Our target was a DUF2564 domain-containing protein from Bacillaceae, or possibly one domain of it.

Target sequence: MTQNSKKPYLQSDSVFTEIENAHLAVESAKKMVAAATMSLDDHAFNHAKQAIKNAKEAIVRAKASGEDPLLLQCEKELADAHHQLSETINHM

The site was a mostly helical surface, running from E20 to A35 and from H43 to R61, with loop residues such as Y9 and F16 alongside. We began with a 66-residue minibinder that met it mainly through helices 1 and 4.

Starting binder: SARRNAVRILTVHLRANGEFLEDIAAILEEAEAVPEMTNEETTDALMDELGPEHERYRGSIRAILA

The predicted pose of the binder on its target:
């Protein structure tokens, strides 16, 4: 009964690669940081911090599956987003 | 497309936060496939499925879809 009507998204035909997951997680973190810099509220800062953490973990998983120049760019963009968030917090 | 990309980002966002179920995936598939479905309609549909205890997600969903 409990599992029959619900399927994890990963059981569908559209499964993201680990590199795609990392890229999308970094894009999410960038959007959360932008939202936090615009709103300056605690919920937005917490979402941005969590999104950065999730993106770091996704990059680690993607590196375990192989080297790719996209991962170097992901790391740079995430570091930039993290710095932007830190600057926003420090200048409140 | 921009909409397809936003749906992909939102999928990863909700999955990372433990909130990705079949009903959420169905809403996102509809949002990608139906051009008349607005970002606010998509946000509202996702929030209806997530429930009032997850109201904190409304802002992040809007930011990703924008």
């Amino acid at each position: 009964m409990t599992q029959n009507s619900k399927k994890p998204y990963l059981q569908s035909d559209s499964v993201f690669t680990e590199i795609e997951n990392a890229h999308l997680a970094v894009e999410s973190a960038k959007k959360m940081v932008a939202a936090a810099t615009m709103s300056l509220d605690d919920h937005a800062f917490n979402h941005a911090k969590q999104a950065i953490k999730n993106a770091k973990e996704a990059i680690v998983r993607a590196k375990a599956s192989g080297e790719d120049p996209l991962l170097l760019q992901c790391e740079k963009e995430l570091a930039d987003a993290h710095h932007q968030l830190s600057e926003t917090i420090n200048h409140m | 497309s921009a909409r397809r990309n936003a749906v992909r980002i939102l999928t990863v966002h909700l999955r990372a936060n433990g909130e990705f179920l079949e009903d959420i995936a169905a809403i996102l598939e509809e949002a990608e496939a139906v051009p008349e479905m607005t970002n606010e309609e998509t946000t509202d549909a996702l929030m209806d499925e997530l429930g009032p205890e997850h109201e904190r997600y409304r802002g992040s969903i809007r930011a990703i879809l924008a």

All the structures and binding outcomes here were computed from models rather than measured.

## Variant 1: R8L

Let's start on binder helix 1, where R8, lying against target F16 and L24, became leucine. The edit was predicted to be damaging and was dropped. The variant could not be placed reliably on the target, so we can only suspect that arginine's reach or charge mattered.

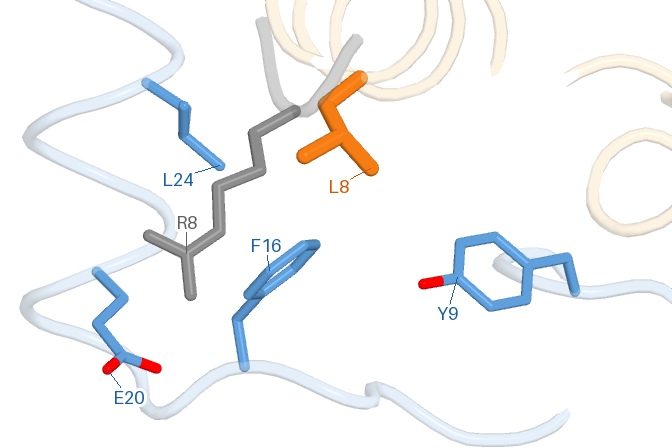
R8L near target Y9, F16, E20 and L24, with the old side chain gray, the new one orange and target residues blue. Each close-up shows one of several predicted models, with close polar atoms joined by dashes; the discussion ignores those that don't recur across predictions.

## Variant 2: A63W

On helix 4, tryptophan replaced A63, which only grazed target K31, M32 and A35. This was predicted to be tolerated, with no gain, so alanine stayed. The tryptophan rested against target K31, A34 and A35 and hydrogen-bonded to the K31 backbone. Extra contact at this edge apparently added little.

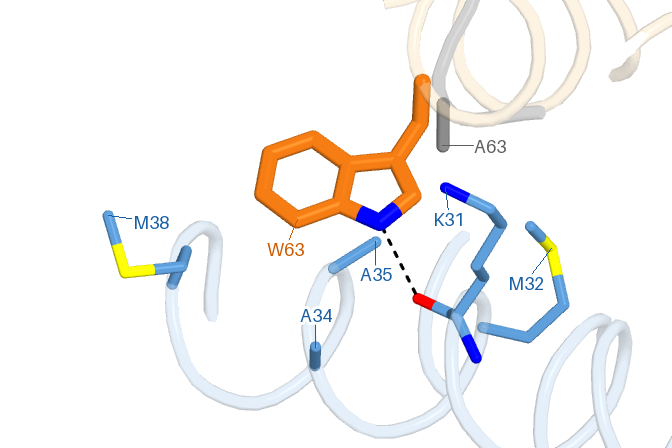
A63W beside target K31, M32, A34 and A35.

## Variant 3: A16L

Back on helix 1, A16 sat against target N54 and was changed to leucine. The edit was predicted to be advantageous, and this variant became the current lead. Leucine kept the same partner, so its larger side chain probably just covered that patch more fully.

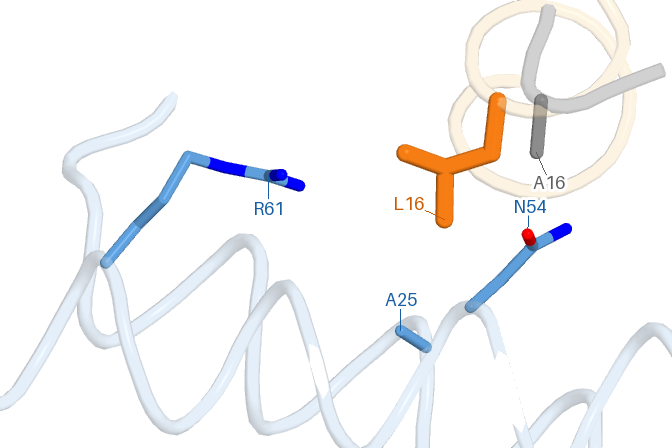
A16L with target A25, N54 and R61.

## Variant 4: E22Q

In the current lead, E22 on helix 2 only brushed target N4 and S5. Swapping it for glutamine was predicted to be neutral, and the edit was not kept. Glutamine made glancing contact with target K7, while binder R8 gained a salt bridge to target E20. The charge at binder position 22 seemed to matter little.

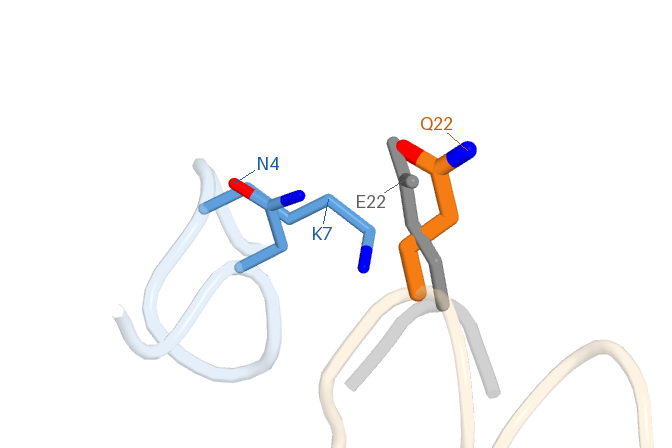
E22Q near target N4 and K7.

## Variant 5: R56S

Next, serine replaced R56, a helix 4 residue that scarcely met target H47. This was predicted to be strongly advantageous and was carried forward. Serine nestled against target H43 and made hydrogen bonds to H47, including through backbone. Elsewhere, binder H13 reached target M32, binder Y57 met target H47, and binder N17 hydrogen-bonded to target N54. A small polar residue may have let the helices settle where bulky arginine had held them off.

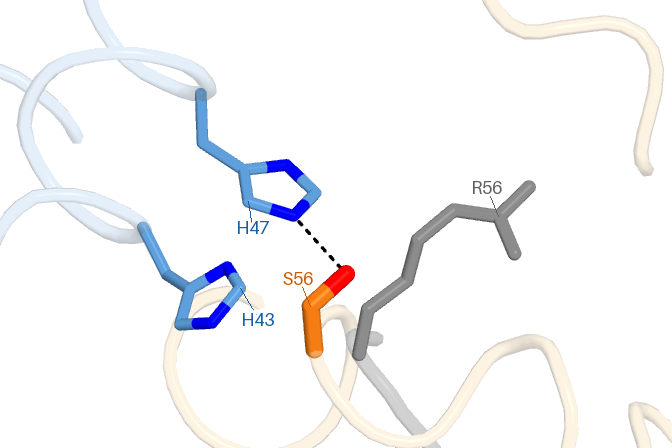
R56S beside target H43 and H47.

## Variant 6: L21S

In a binder loop, L21 lightly touched target K7 and was changed to serine. The edit, predicted to be advantageous, joined the current lead. Serine had no lasting target contact, and binder H13 lost target M32 while binder R15 lost a hydrogen bond to target N21. The contacts did not explain the gain.

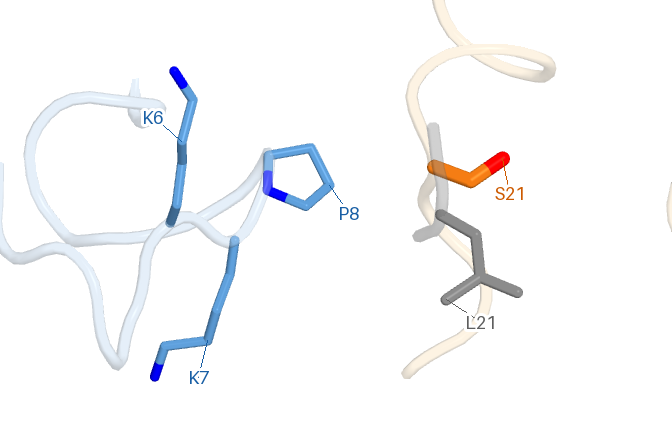
L21S near target K6, K7 and P8.

## Variant 7: L16M

Binder L16, by now resting on target A25 and N54, became methionine. The swap was predicted to be tolerated without benefit, and leucine remained. Methionine lay against target N54 and A58, suggesting that either sizeable hydrophobic side chain could cover this patch.

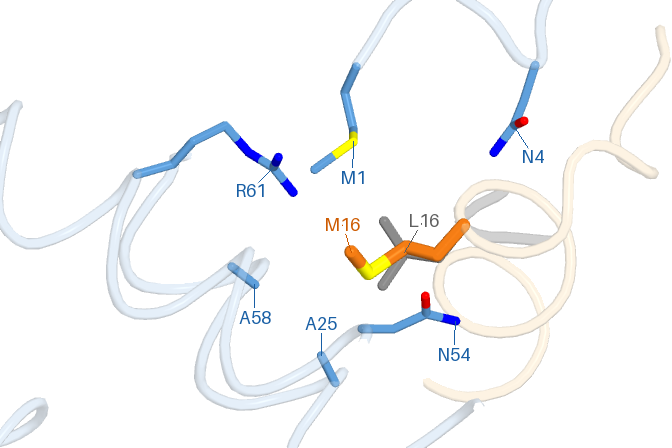
L16M with target A25, N54, A58 and R61.

## Variant 8: R8V

Here valine replaced binder R8, which still lay across target F16 and L24. It was predicted to be severely damaging and was discarded. Valine kept both partners and added target Y9, and binder R15 gained hydrogen bonds to the target's loop backbone. However, binder V12 lost target A25, and binder N17 lost its bond to target N54. The short, branched residue may have favored loop contacts at the expense of the helical site.

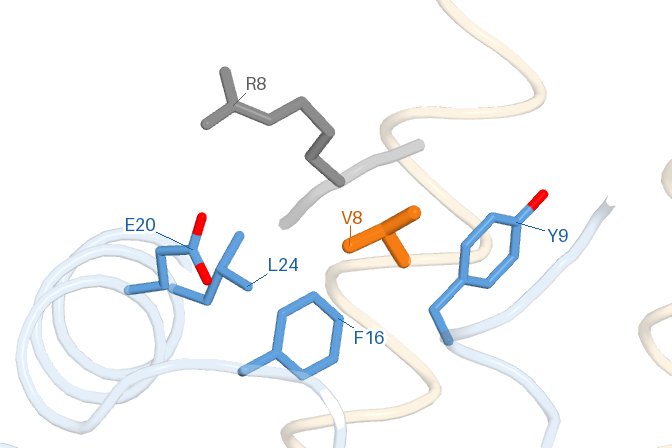
R8V among target Y9, F16, E20 and L24.

## Variant 9: H13K

H13 on helix 1, hydrogen-bonded to target S28, was changed to lysine. This was predicted to be highly damaging, so histidine stayed. No dependable arrangement of the complex emerged. Plausibly, a long, charged chain could not stand in for a compact hydrogen-bonding ring.

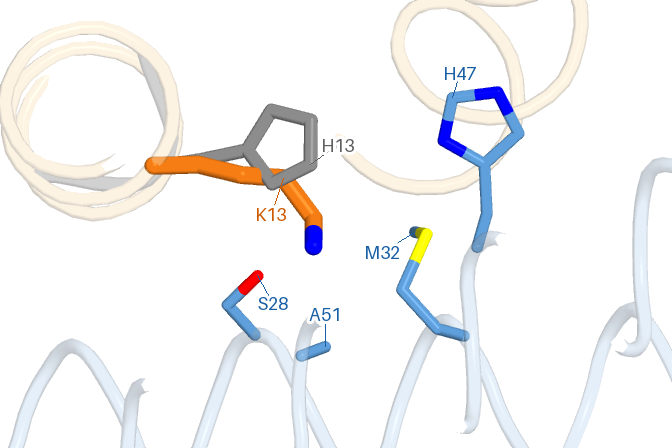
H13K laid onto the earlier design's pose, with target S28, M32, H47 and A51.

## Variant 10: Y57F

On helix 4, Y57 leaned on target H47, and changing it to phenylalanine removed its hydroxyl. The edit was predicted to be tolerated, leaving the current lead unchanged. Phenylalanine held the same contact, so the ring probably did the work. Binder I9 also gained target K31, while binder N17 lost its bond to target N54.

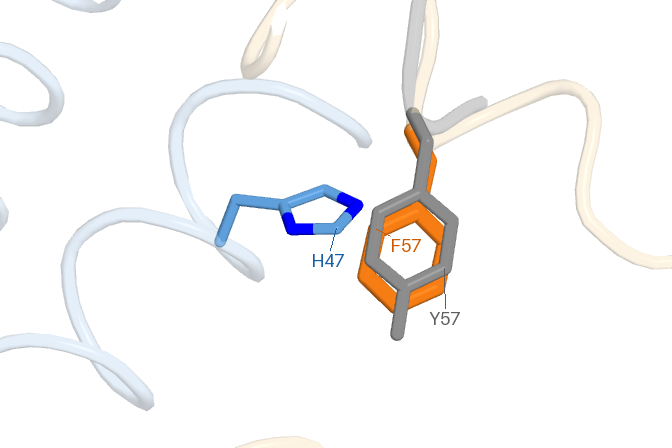
Y57F beside target H47.

## Variant 11: I64K

Further along helix 4, lysine replaced I64, which sat against target K31 and M32. Predicted to be very damaging, it was set aside. The model gave no trustworthy placement, but a positive charge would likely suit neither the hydrophobic methionine nor the target's own lysine.

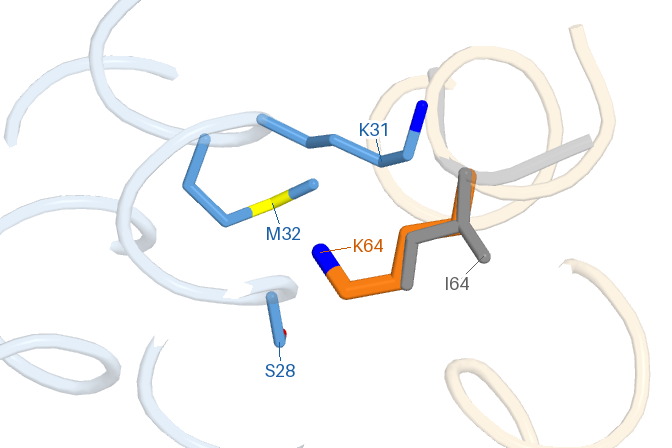
I64K laid onto the earlier design's pose, with target S28, K31 and M32.

## Variant 12: R8K

Binder R8, in contact with target F16 and L24, was now changed to lysine. This was predicted to be neutral, and arginine was retained. Lysine preserved both contacts and formed a salt bridge with target E20. A long, flexible chain with a positive tip seemed sufficient.

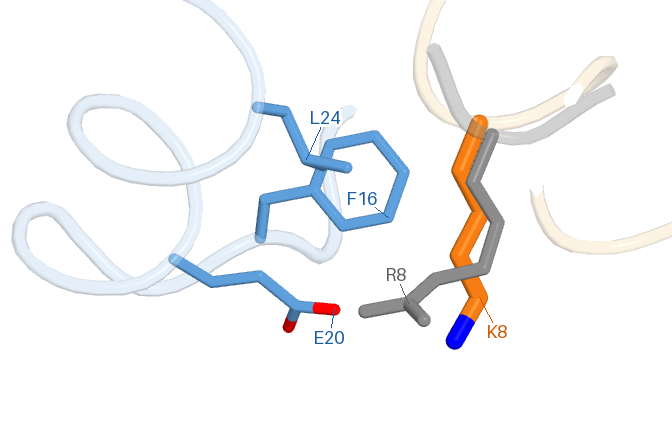
R8K with target F16, E20 and L24.

## Variant 13: N17L

Leucine took the place of N17, the helix 1 residue hydrogen-bonded to target N54. The change was predicted to be severely damaging and was dropped. Leucine could not make that bond and only skimmed target Q50. Since Y57F had lost the same bond without penalty, putting a greasy side chain in polar surroundings may have been part of the cost.

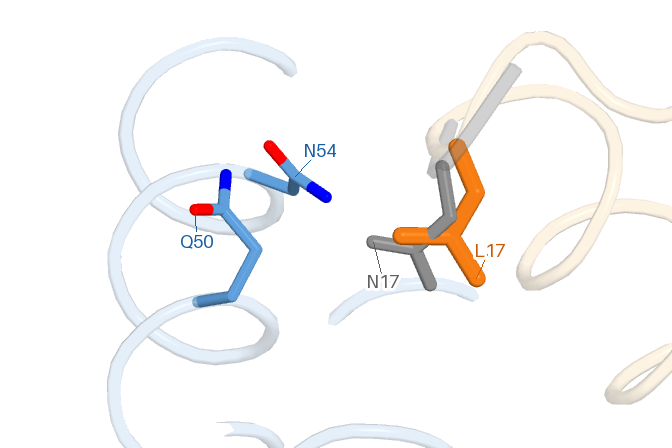
N17L near target Q50 and N54.

## Variant 14: V12W

V12 on helix 1, tucked against target F16, L24 and A25, became tryptophan. This was predicted to be highly damaging, and valine stayed. The binder shifted, with tryptophan lying on target L24, A25 and S28. Binder I64 and A66 gained backbone hydrogen bonds to target K31, but binder H13, N17 and S56 lost bonds to target S28, N54 and H47, respectively. The ring was probably too large for the space.

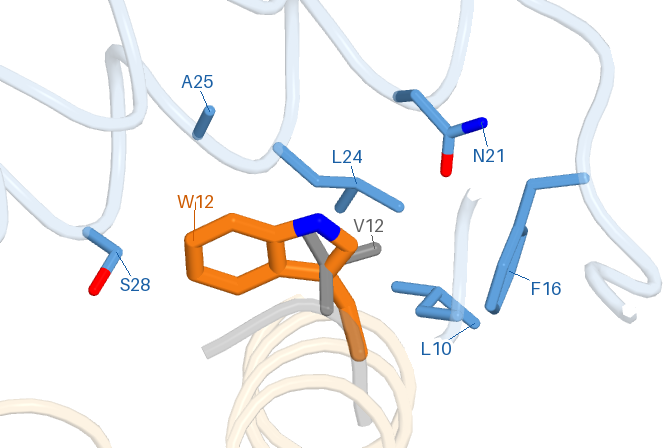
V12W among target F16, L24, A25 and S28.

## Variant 15: T42I

Over on helix 3, T42 had no persistent contact with the target and was changed to isoleucine. The edit was predicted to be advantageous and entered the current lead. Isoleucine found no target partner either, but binder H13 regained target M32 and binder S60 hydrogen-bonded to target H47. The effect was presumably indirect, perhaps through the binder's own fold.

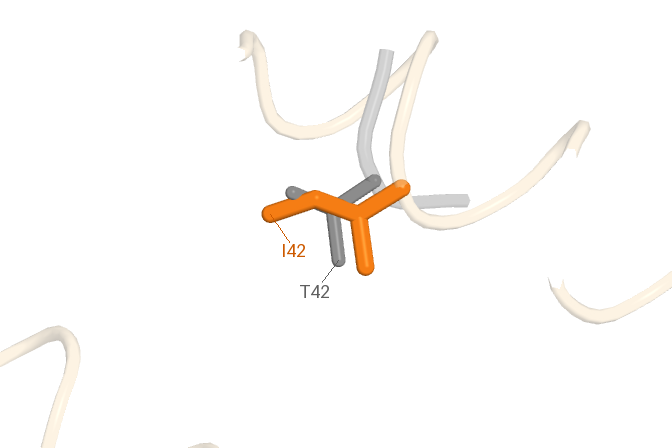
T42I, with no target residue close enough to be drawn.

## Variant 16: R8I

Isoleucine replaced binder R8, which now paired with target E20 as well as lying on F16 and L24. It was predicted to be very damaging and was not kept. Isoleucine touched target Y9, F16 and L24 but could form no salt bridge. Binder R15 gained bonds to the target's loop backbone, while binder T11, V12 and H13 lost target F16, A25 and M32, respectively. As with valine, a branched hydrophobic residue seemed to unsettle helix 1.

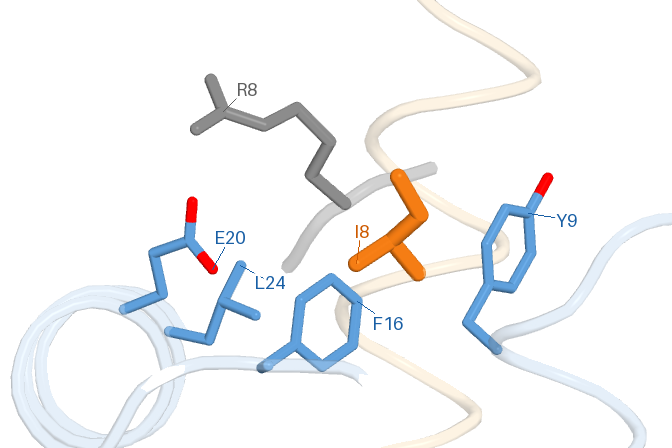
R8I among target Y9, F16, E20 and L24.

## What this target wants

The best design overall carried A16L/L21S/T42I/R56S. It was predicted to bind far better than the start, with a confidently modelled interface.

Final binder: SARRNAVRILTVHLRLNGEFSEDIAAILEEAEAVPEMTNEEITDALMDELGPEHESYRGSIRAILA

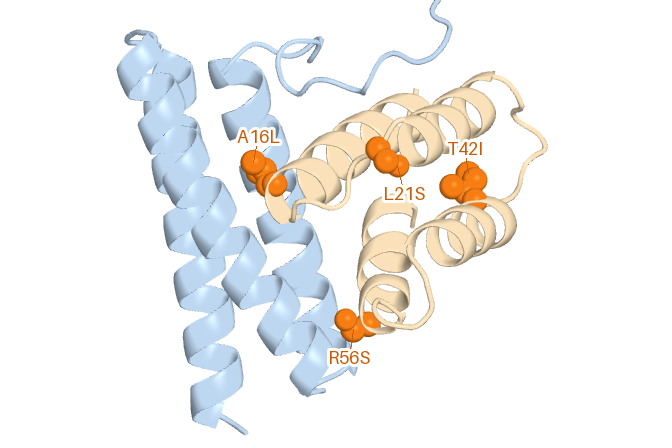
The final complex, with the target pale blue, the binder pale orange and side chains that differ from the start as orange spheres.

So what did the predictions favor? On binder helix 1, they favored arginine or lysine at position 8, spanning target F16 and L24 within reach of E20, and a compact valine at 12. Binder I9 and T11 added packing, though neither was varied. Histidine at 13 and asparagine at 17 supplied hydrogen bonds to target S28 and N54, with leucine or methionine at 16 alongside.

On binder helix 4, they favored a small polar serine at 56 and an aromatic ring at 57, both facing target H47, which binder S60 also engaged. Hydrophobic isoleucine at 64 suited target K31 and M32. Serine at 21 and isoleucine at 42 helped without steady target contact.

The things to avoid in the binder, by these predictions, were branched hydrophobic residues at 8, great bulk at 12, arginine at 56, lysine at 13 or 64, and leucine at 17. Extra contacts with the target's loop did not make up for a poorer modelled fit against its helices.